The target was a DUF3072 domain-containing protein from Bradyrhizobium.

Target sequence: MQVQGRYDAKAFLTEQMTRAQGLRLKRLSEEAYQPAQYARDLSSSEAARRIQVLEAEIELADSF

Starting minibinder: SPFSEAEIQRILSEFEAALAAKLRITLRKLLAEKKSKEEIRAVVEEDIEEAHAKVEKRYAGNPSLPEIMRRFRAWSDRALEEIMKVLDAIFQ

All structures and outcomes here came from computational prediction, not from laboratory measurement.

## Step 1

Ser4→Thr + Ala18→Ser in the binder was predicted to impair binding relative to the starting design. Position 4, in a loop, stayed clear of the target. Ala18, on helix 1, had rested against the target's terminal Phe64; serine lost that contact and the binder docked differently. A hydroxyl may suit the aromatic ring less well than a methyl, though the pair was not separated.

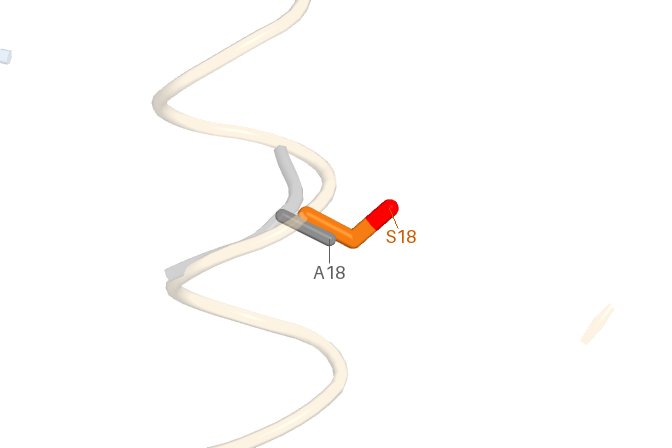
Ala18→Ser with the old binder laid onto the new pose, the old side chain gray and the new orange; target residues, blue in these close-ups, are too distant to appear. The close-ups each come from a single predicted structure, whose polar contacts are dashed; the text goes by what most predictions agree on, which may be fewer bonds.

## Step 2

With Arg28→Met + Ala51→Val, predicted affinity fell sharply, and the binder could not be placed reliably. Arg28, on helix 1, had hydrogen-bonded to the backbone of target Ala32, lain against Tyr33 and Gln34, and formed a salt bridge with Glu57. Methionine offers neither the charge nor the side-chain hydrogen-bond donors. Valine also added bulk on helix 2, where Ala51 had met target Phe64.

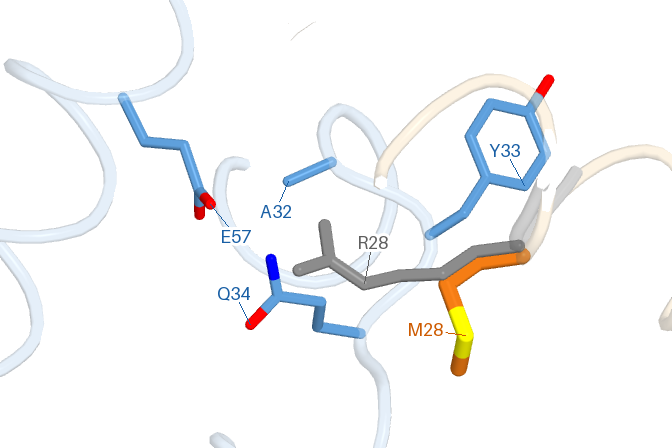
Arg28→Met with target Ala32, Tyr33, Gln34 and Glu57.

## Step 3

Ile25→Val + Arg28→Leu + Glu46→Arg was far inferior by the score, with no dependable docking. Valine shortened a helix 1 side chain that had contacted target Glu57 and Ile58, while leucine could not reproduce Arg28's polar bonds. The new arginine sat on helix 2, at a position that had been outside the interface.

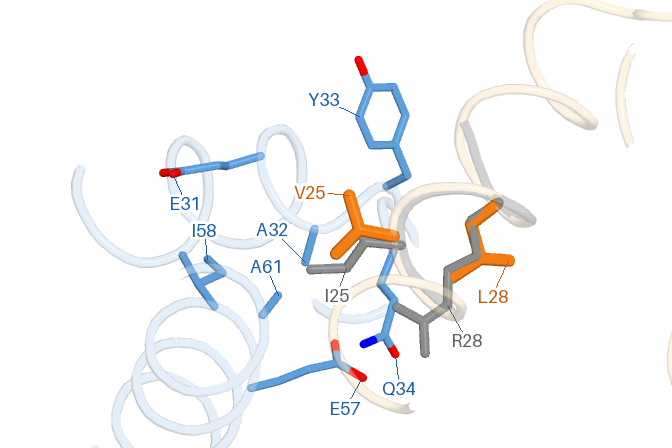
Arg28→Leu and Ile25→Val laid onto the earlier pose, with target Glu31, Ala32, Tyr33, Gln34, Glu57, Ile58 and Ala61.

## Step 4

Ala18→Val + Arg28→Met was predicted to impair binding severely, and the arrangement of the complex became uncertain. Valine put a branched group where a methyl had met target Phe64. Methionine again removed the charge facing target Glu57, a plausible cause shared with step 2.

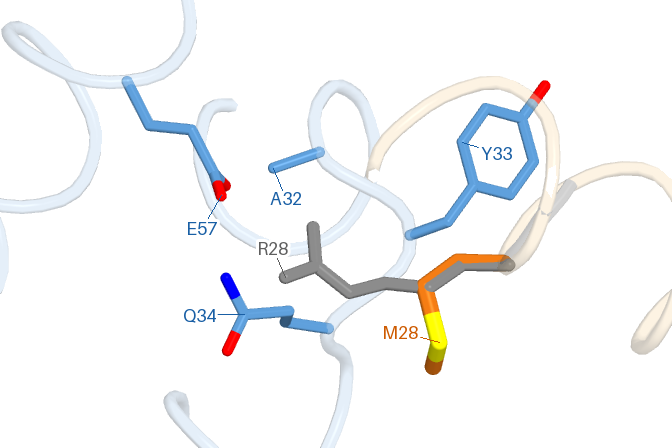
Arg28→Met laid onto the earlier pose, with target Ala32, Tyr33, Gln34 and Glu57.

## Step 5

For Ala21→Arg + Arg28→Gly + Lys54→His, predicted affinity dropped steeply and no convincing complex emerged. Ala21, on helix 1, had fitted against target Leu60 and Ala61, a nonpolar patch seemingly ill suited to a long, charged residue. Glycine removed the Arg28 side chain altogether, and histidine replaced the flexible helix 2 lysine beside target Phe64. Any of these could have mattered.

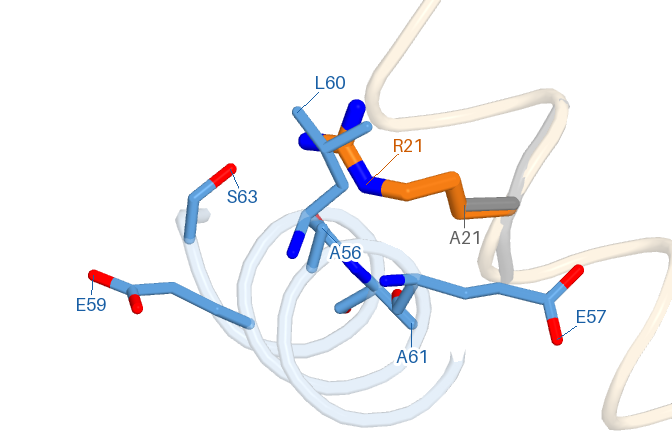
Ala21→Arg laid onto the earlier pose, with target Ala56, Glu57, Glu59, Leu60, Ala61 and Ser63.

## Step 6

Arg24→Tyr + Arg28→His proved much inferior by the score, leaving the binder's position unresolved. Both helix 1 arginines had formed salt bridges with target Glu57. Tyrosine is neutral and histidine mostly so, which probably left that carboxylate without a charged partner.

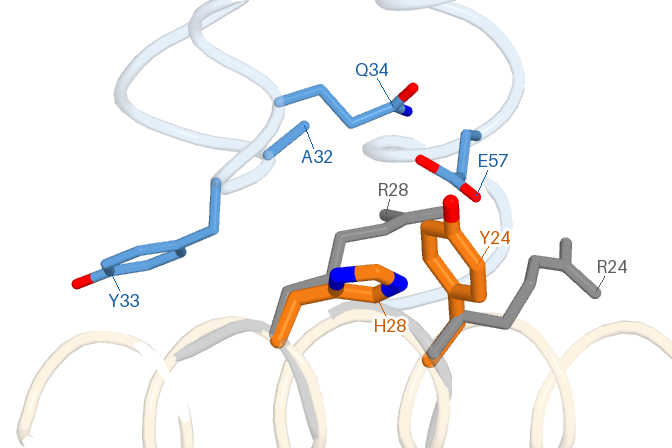
Arg24→Tyr and Arg28→His laid onto the earlier pose, with target Ala32, Tyr33, Gln34 and Glu57.

## Step 7

Ile25→Leu + Arg28→Ile brought a large fall in predicted affinity, without a trustworthy binding mode. Leucine kept position 25 hydrophobic but changed the shape presented to target Ile58. Isoleucine at 28 was the more drastic chemical change, since it could bond to neither the target's Ala32 backbone nor its Glu57.

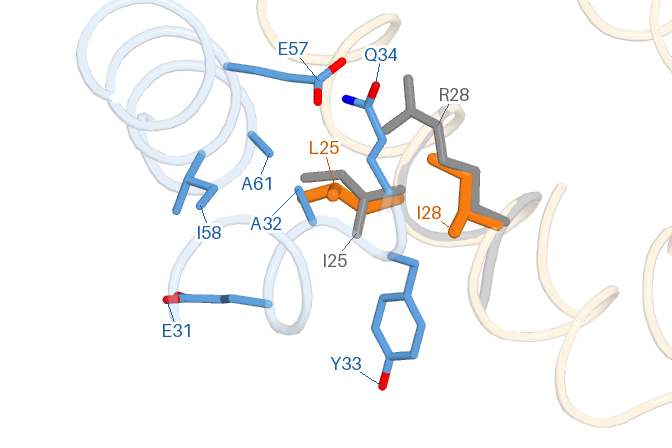
Arg28→Ile and Ile25→Leu laid onto the earlier pose, with target Glu31, Ala32, Tyr33, Gln34, Glu57, Ile58 and Ala61.

## Step 8

Ala21→Ile + Arg28→His was predicted to impair binding greatly, and docking was again ambiguous. Isoleucine enlarged the small residue facing target Leu60 and Ala61. Histidine can donate hydrogen bonds, but probably lacked the reach and charge to link target Ala32 and Glu57 as arginine had.

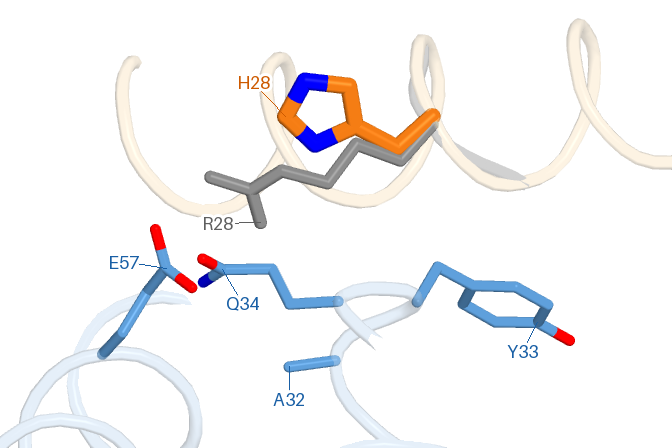
Arg28→His laid onto the earlier pose, with target Ala32, Tyr33, Gln34 and Glu57.

## Step 9

Gln9→Arg + Lys85→Pro was predicted to improve binding, and this design replaced the start as the running best. Neither position, on helices 1 and 3 respectively, engaged the target before or after. Binder Ala17 did gain a contact with target Leu60, perhaps through a small adjustment of the fold. The contacts did not reveal which substitution helped, or how.

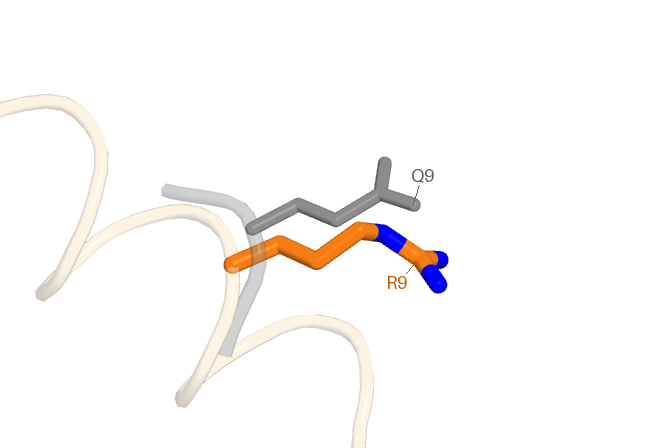
Gln9→Arg, with no target residue near enough to be drawn.

## Step 10

On the new running best, Ala51→Tyr + Val55→Leu lowered predicted affinity markedly, and no clear placement was found. Ala51 had lain against target Phe64, while Val55, a turn further along helix 2, had only grazed it. Enlarging both may have filled the space that the ring needed.

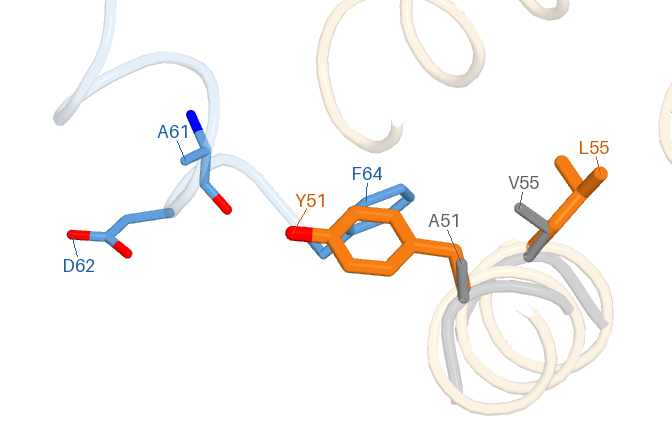
Ala51→Tyr and Val55→Leu laid onto the earlier pose, with target Ala61, Asp62 and Phe64.

## Step 11

Ala18→Ser + Ile48→Met + Ala51→Tyr was far inferior by the score. The binder adopted another orientation, in which none of these positions held a lasting contact. Ala18 had been touching target Leu60 and Phe64, and Ala51 had also met Phe64; Ile48, on helix 2, had been uninvolved. Added polarity and bulk around the ring plausibly spoiled its seat.

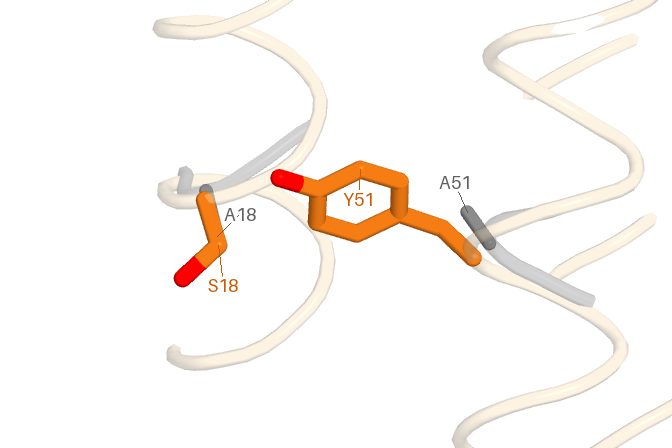
Ala18→Ser and Ala51→Tyr with the old binder laid onto the new pose; no target residue is within drawing range.

## Step 12

Predicted affinity fell heavily with Leu19→Tyr + Lys54→Arg + Phe72→Tyr, and the complex was poorly defined. Leu19 on helix 1 and Lys54 on helix 2 had flanked target Phe64, with Phe72 on helix 3 just brushing it. Every replacement was larger, and the tyrosines brought hydroxyls into a mostly nonpolar pocket, so crowding or buried polarity may have been responsible.

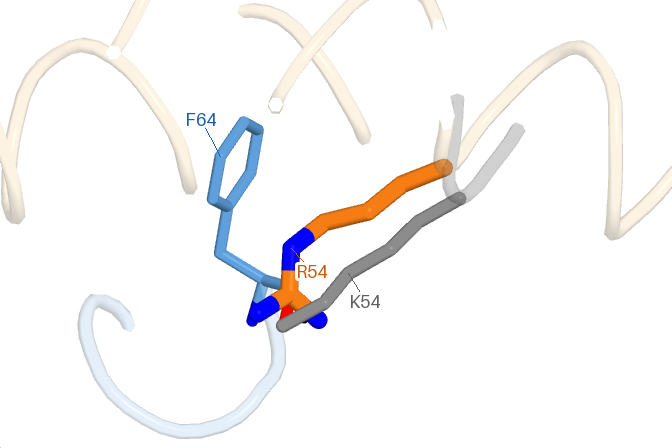
Lys54→Arg with target Phe64.

## Step 13

Ala18→Ser + Ala21→Glu + Arg28→Leu was predicted to impair binding drastically, leaving no credible docking. The alanines had covered target Leu60, Ala61 and Phe64, and both became polar. Adding glutamate while removing arginine also made this face more negative, presumably a poor match for target Glu57.

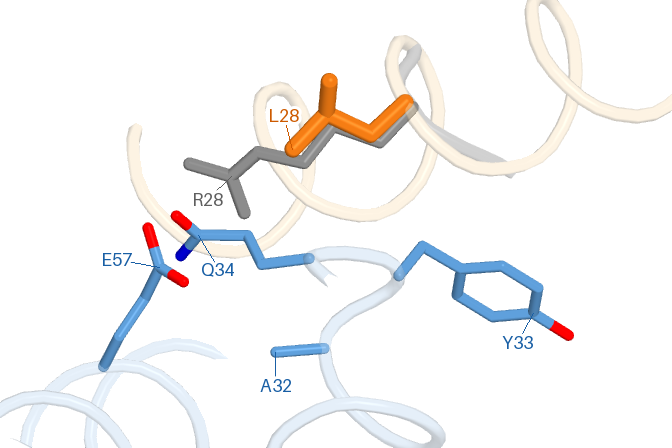
Arg28→Leu laid onto the earlier pose, with target Ala32, Tyr33, Gln34 and Glu57.

## Step 14

By the score, Phe15→Val + Ala21→Pro + Arg58→Ile was greatly inferior, and the binder's location was uncertain. Valine removed a helix 1 ring that had contacted target Phe64. Proline risked kinking that helix where it crossed target Leu60 and Ala61. Arg58, on helix 2, had made only glancing contact with target Ser63 and Phe64.

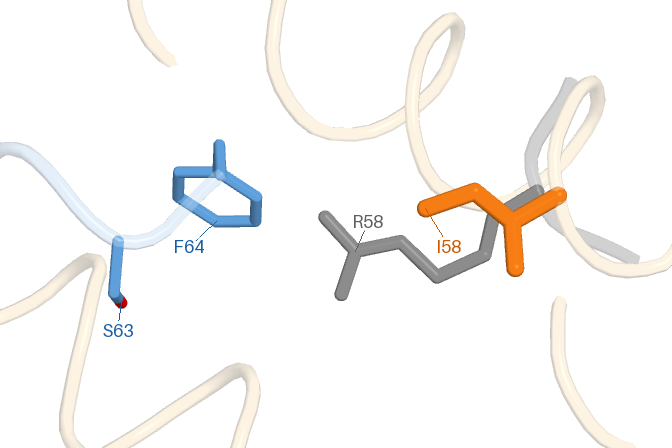
Arg58→Ile laid onto the earlier pose, with target Ser63 and Phe64.

## Step 15

With Pro2→Ala + Arg24→Ala + Ser76→Thr, predicted affinity rose, and these substitutions joined those of step 9 in the running best. Loop position 2 and helix 3 position 76 remained off the interface. Ala24 only skimmed target Glu57, so Arg24's salt bridge appeared dispensable while Arg28 kept its own.

Elsewhere, binder Lys54 gained a hydrogen bond to the backbone of target Phe64, and binder Phe72 settled against that residue. This closer fit may explain the gain, but no single substitution could be credited.

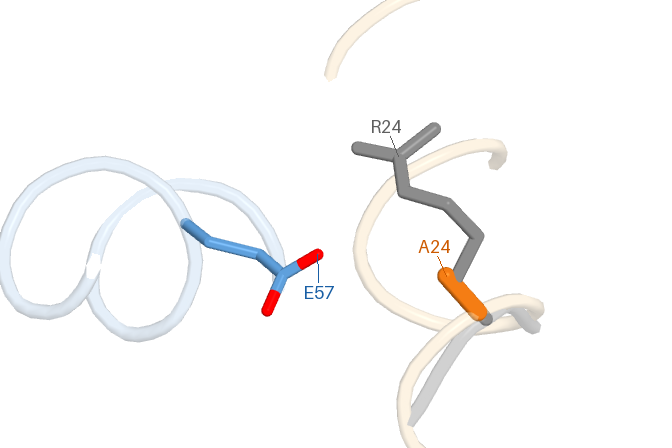
Arg24→Ala with target Glu57.

## Step 16

Ala21→Ile + Arg28→Lys was far inferior to the updated running best by the score. Lysine retained the positive charge but touched only target Tyr33, losing Gln34, the Ala32 hydrogen bond and the Glu57 salt bridge. Charge alone therefore seemed insufficient, although the binder had also shifted.

Ile21 kept target Glu57 and Ala61 but traded Leu60 for Ala32 and Ile58. Binder Ala18 and Ala24 picked up target Leu60 and Tyr33, respectively, while binder Lys22 and Ile25 lost their hold on the target helix. The larger residue at 21 may have pushed helix 1 out of register.

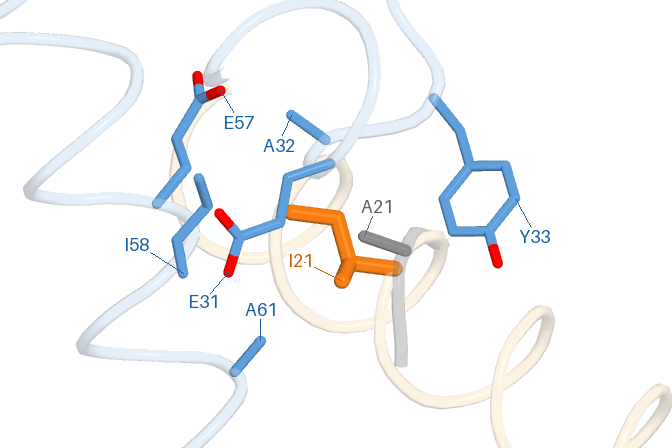
Ala21→Ile with the old binder laid onto the new pose, showing target Glu31, Ala32, Tyr33, Glu57, Ile58 and Ala61.

## Step 17

Leu19→Val + Arg28→Asn + Ala51→Val was predicted to impair binding substantially. Both valines still contacted target Phe64, but binder Phe72 lost that contact and Lys54 lost its hydrogen bond. The short, neutral Asn28 retained only target Tyr33, and binder Ile25 parted from target Glu57. Both ends of the interface thus appeared to loosen.

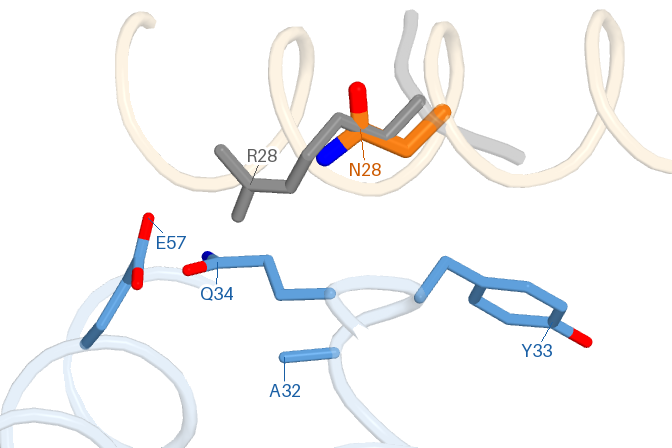
Arg28→Asn with target Ala32, Tyr33, Gln34 and Glu57.

## What the target wants

The overall best was the step 15 design, carrying Pro2→Ala + Gln9→Arg + Arg24→Ala + Ser76→Thr + Lys85→Pro. Its predicted affinity was far above the start's, and its interface was modelled with confidence.

Final minibinder: SAFSEAEIRRILSEFEAALAAKLAITLRKLLAEKKSKEEIRAVVEEDIEEAHAKVEKRYAGNPSLPEIMRRFRAWTDRALEEIMPVLDAIFQ

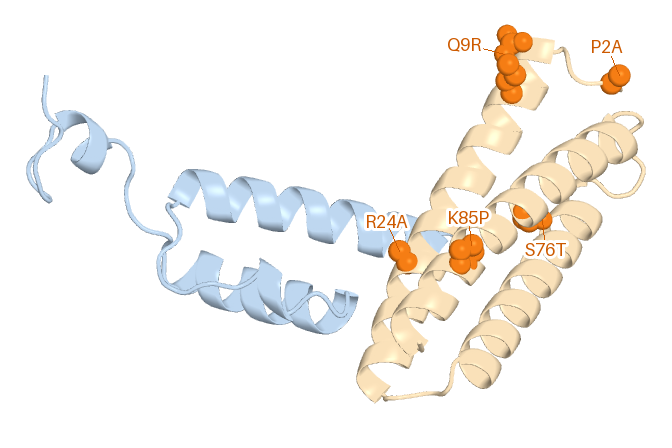
The final complex, with the target pale blue, the binder pale orange and side chains differing from the start as orange spheres.

The predictions favored arginine at binder position 28, linking the target's Ala32 backbone, Tyr33, Gln34 and Glu57. Every variant lacking it fared far worse, although it was never changed alone. Nearby, binder Lys29 lay against target Tyr33, and position 24 needed no charge.

Along the target's Glu57–Ala61 stretch, the favored binder surface was compact and largely nonpolar: alanines at 17 and 21, isoleucine at 25, and Lys22 alongside. Around target Phe64, it was a pocket of Phe15, Leu19 and Phe72, with small alanines at 18 and 51 and Lys54 donating a hydrogen bond to the target backbone.

The modelled outcomes argued against replacing Arg28, making positions 18, 21 or 51 bulkier or more polar, and putting proline in helix 1 at the interface. Both gains came from changes at or beyond the edge of the site that left these central residues intact.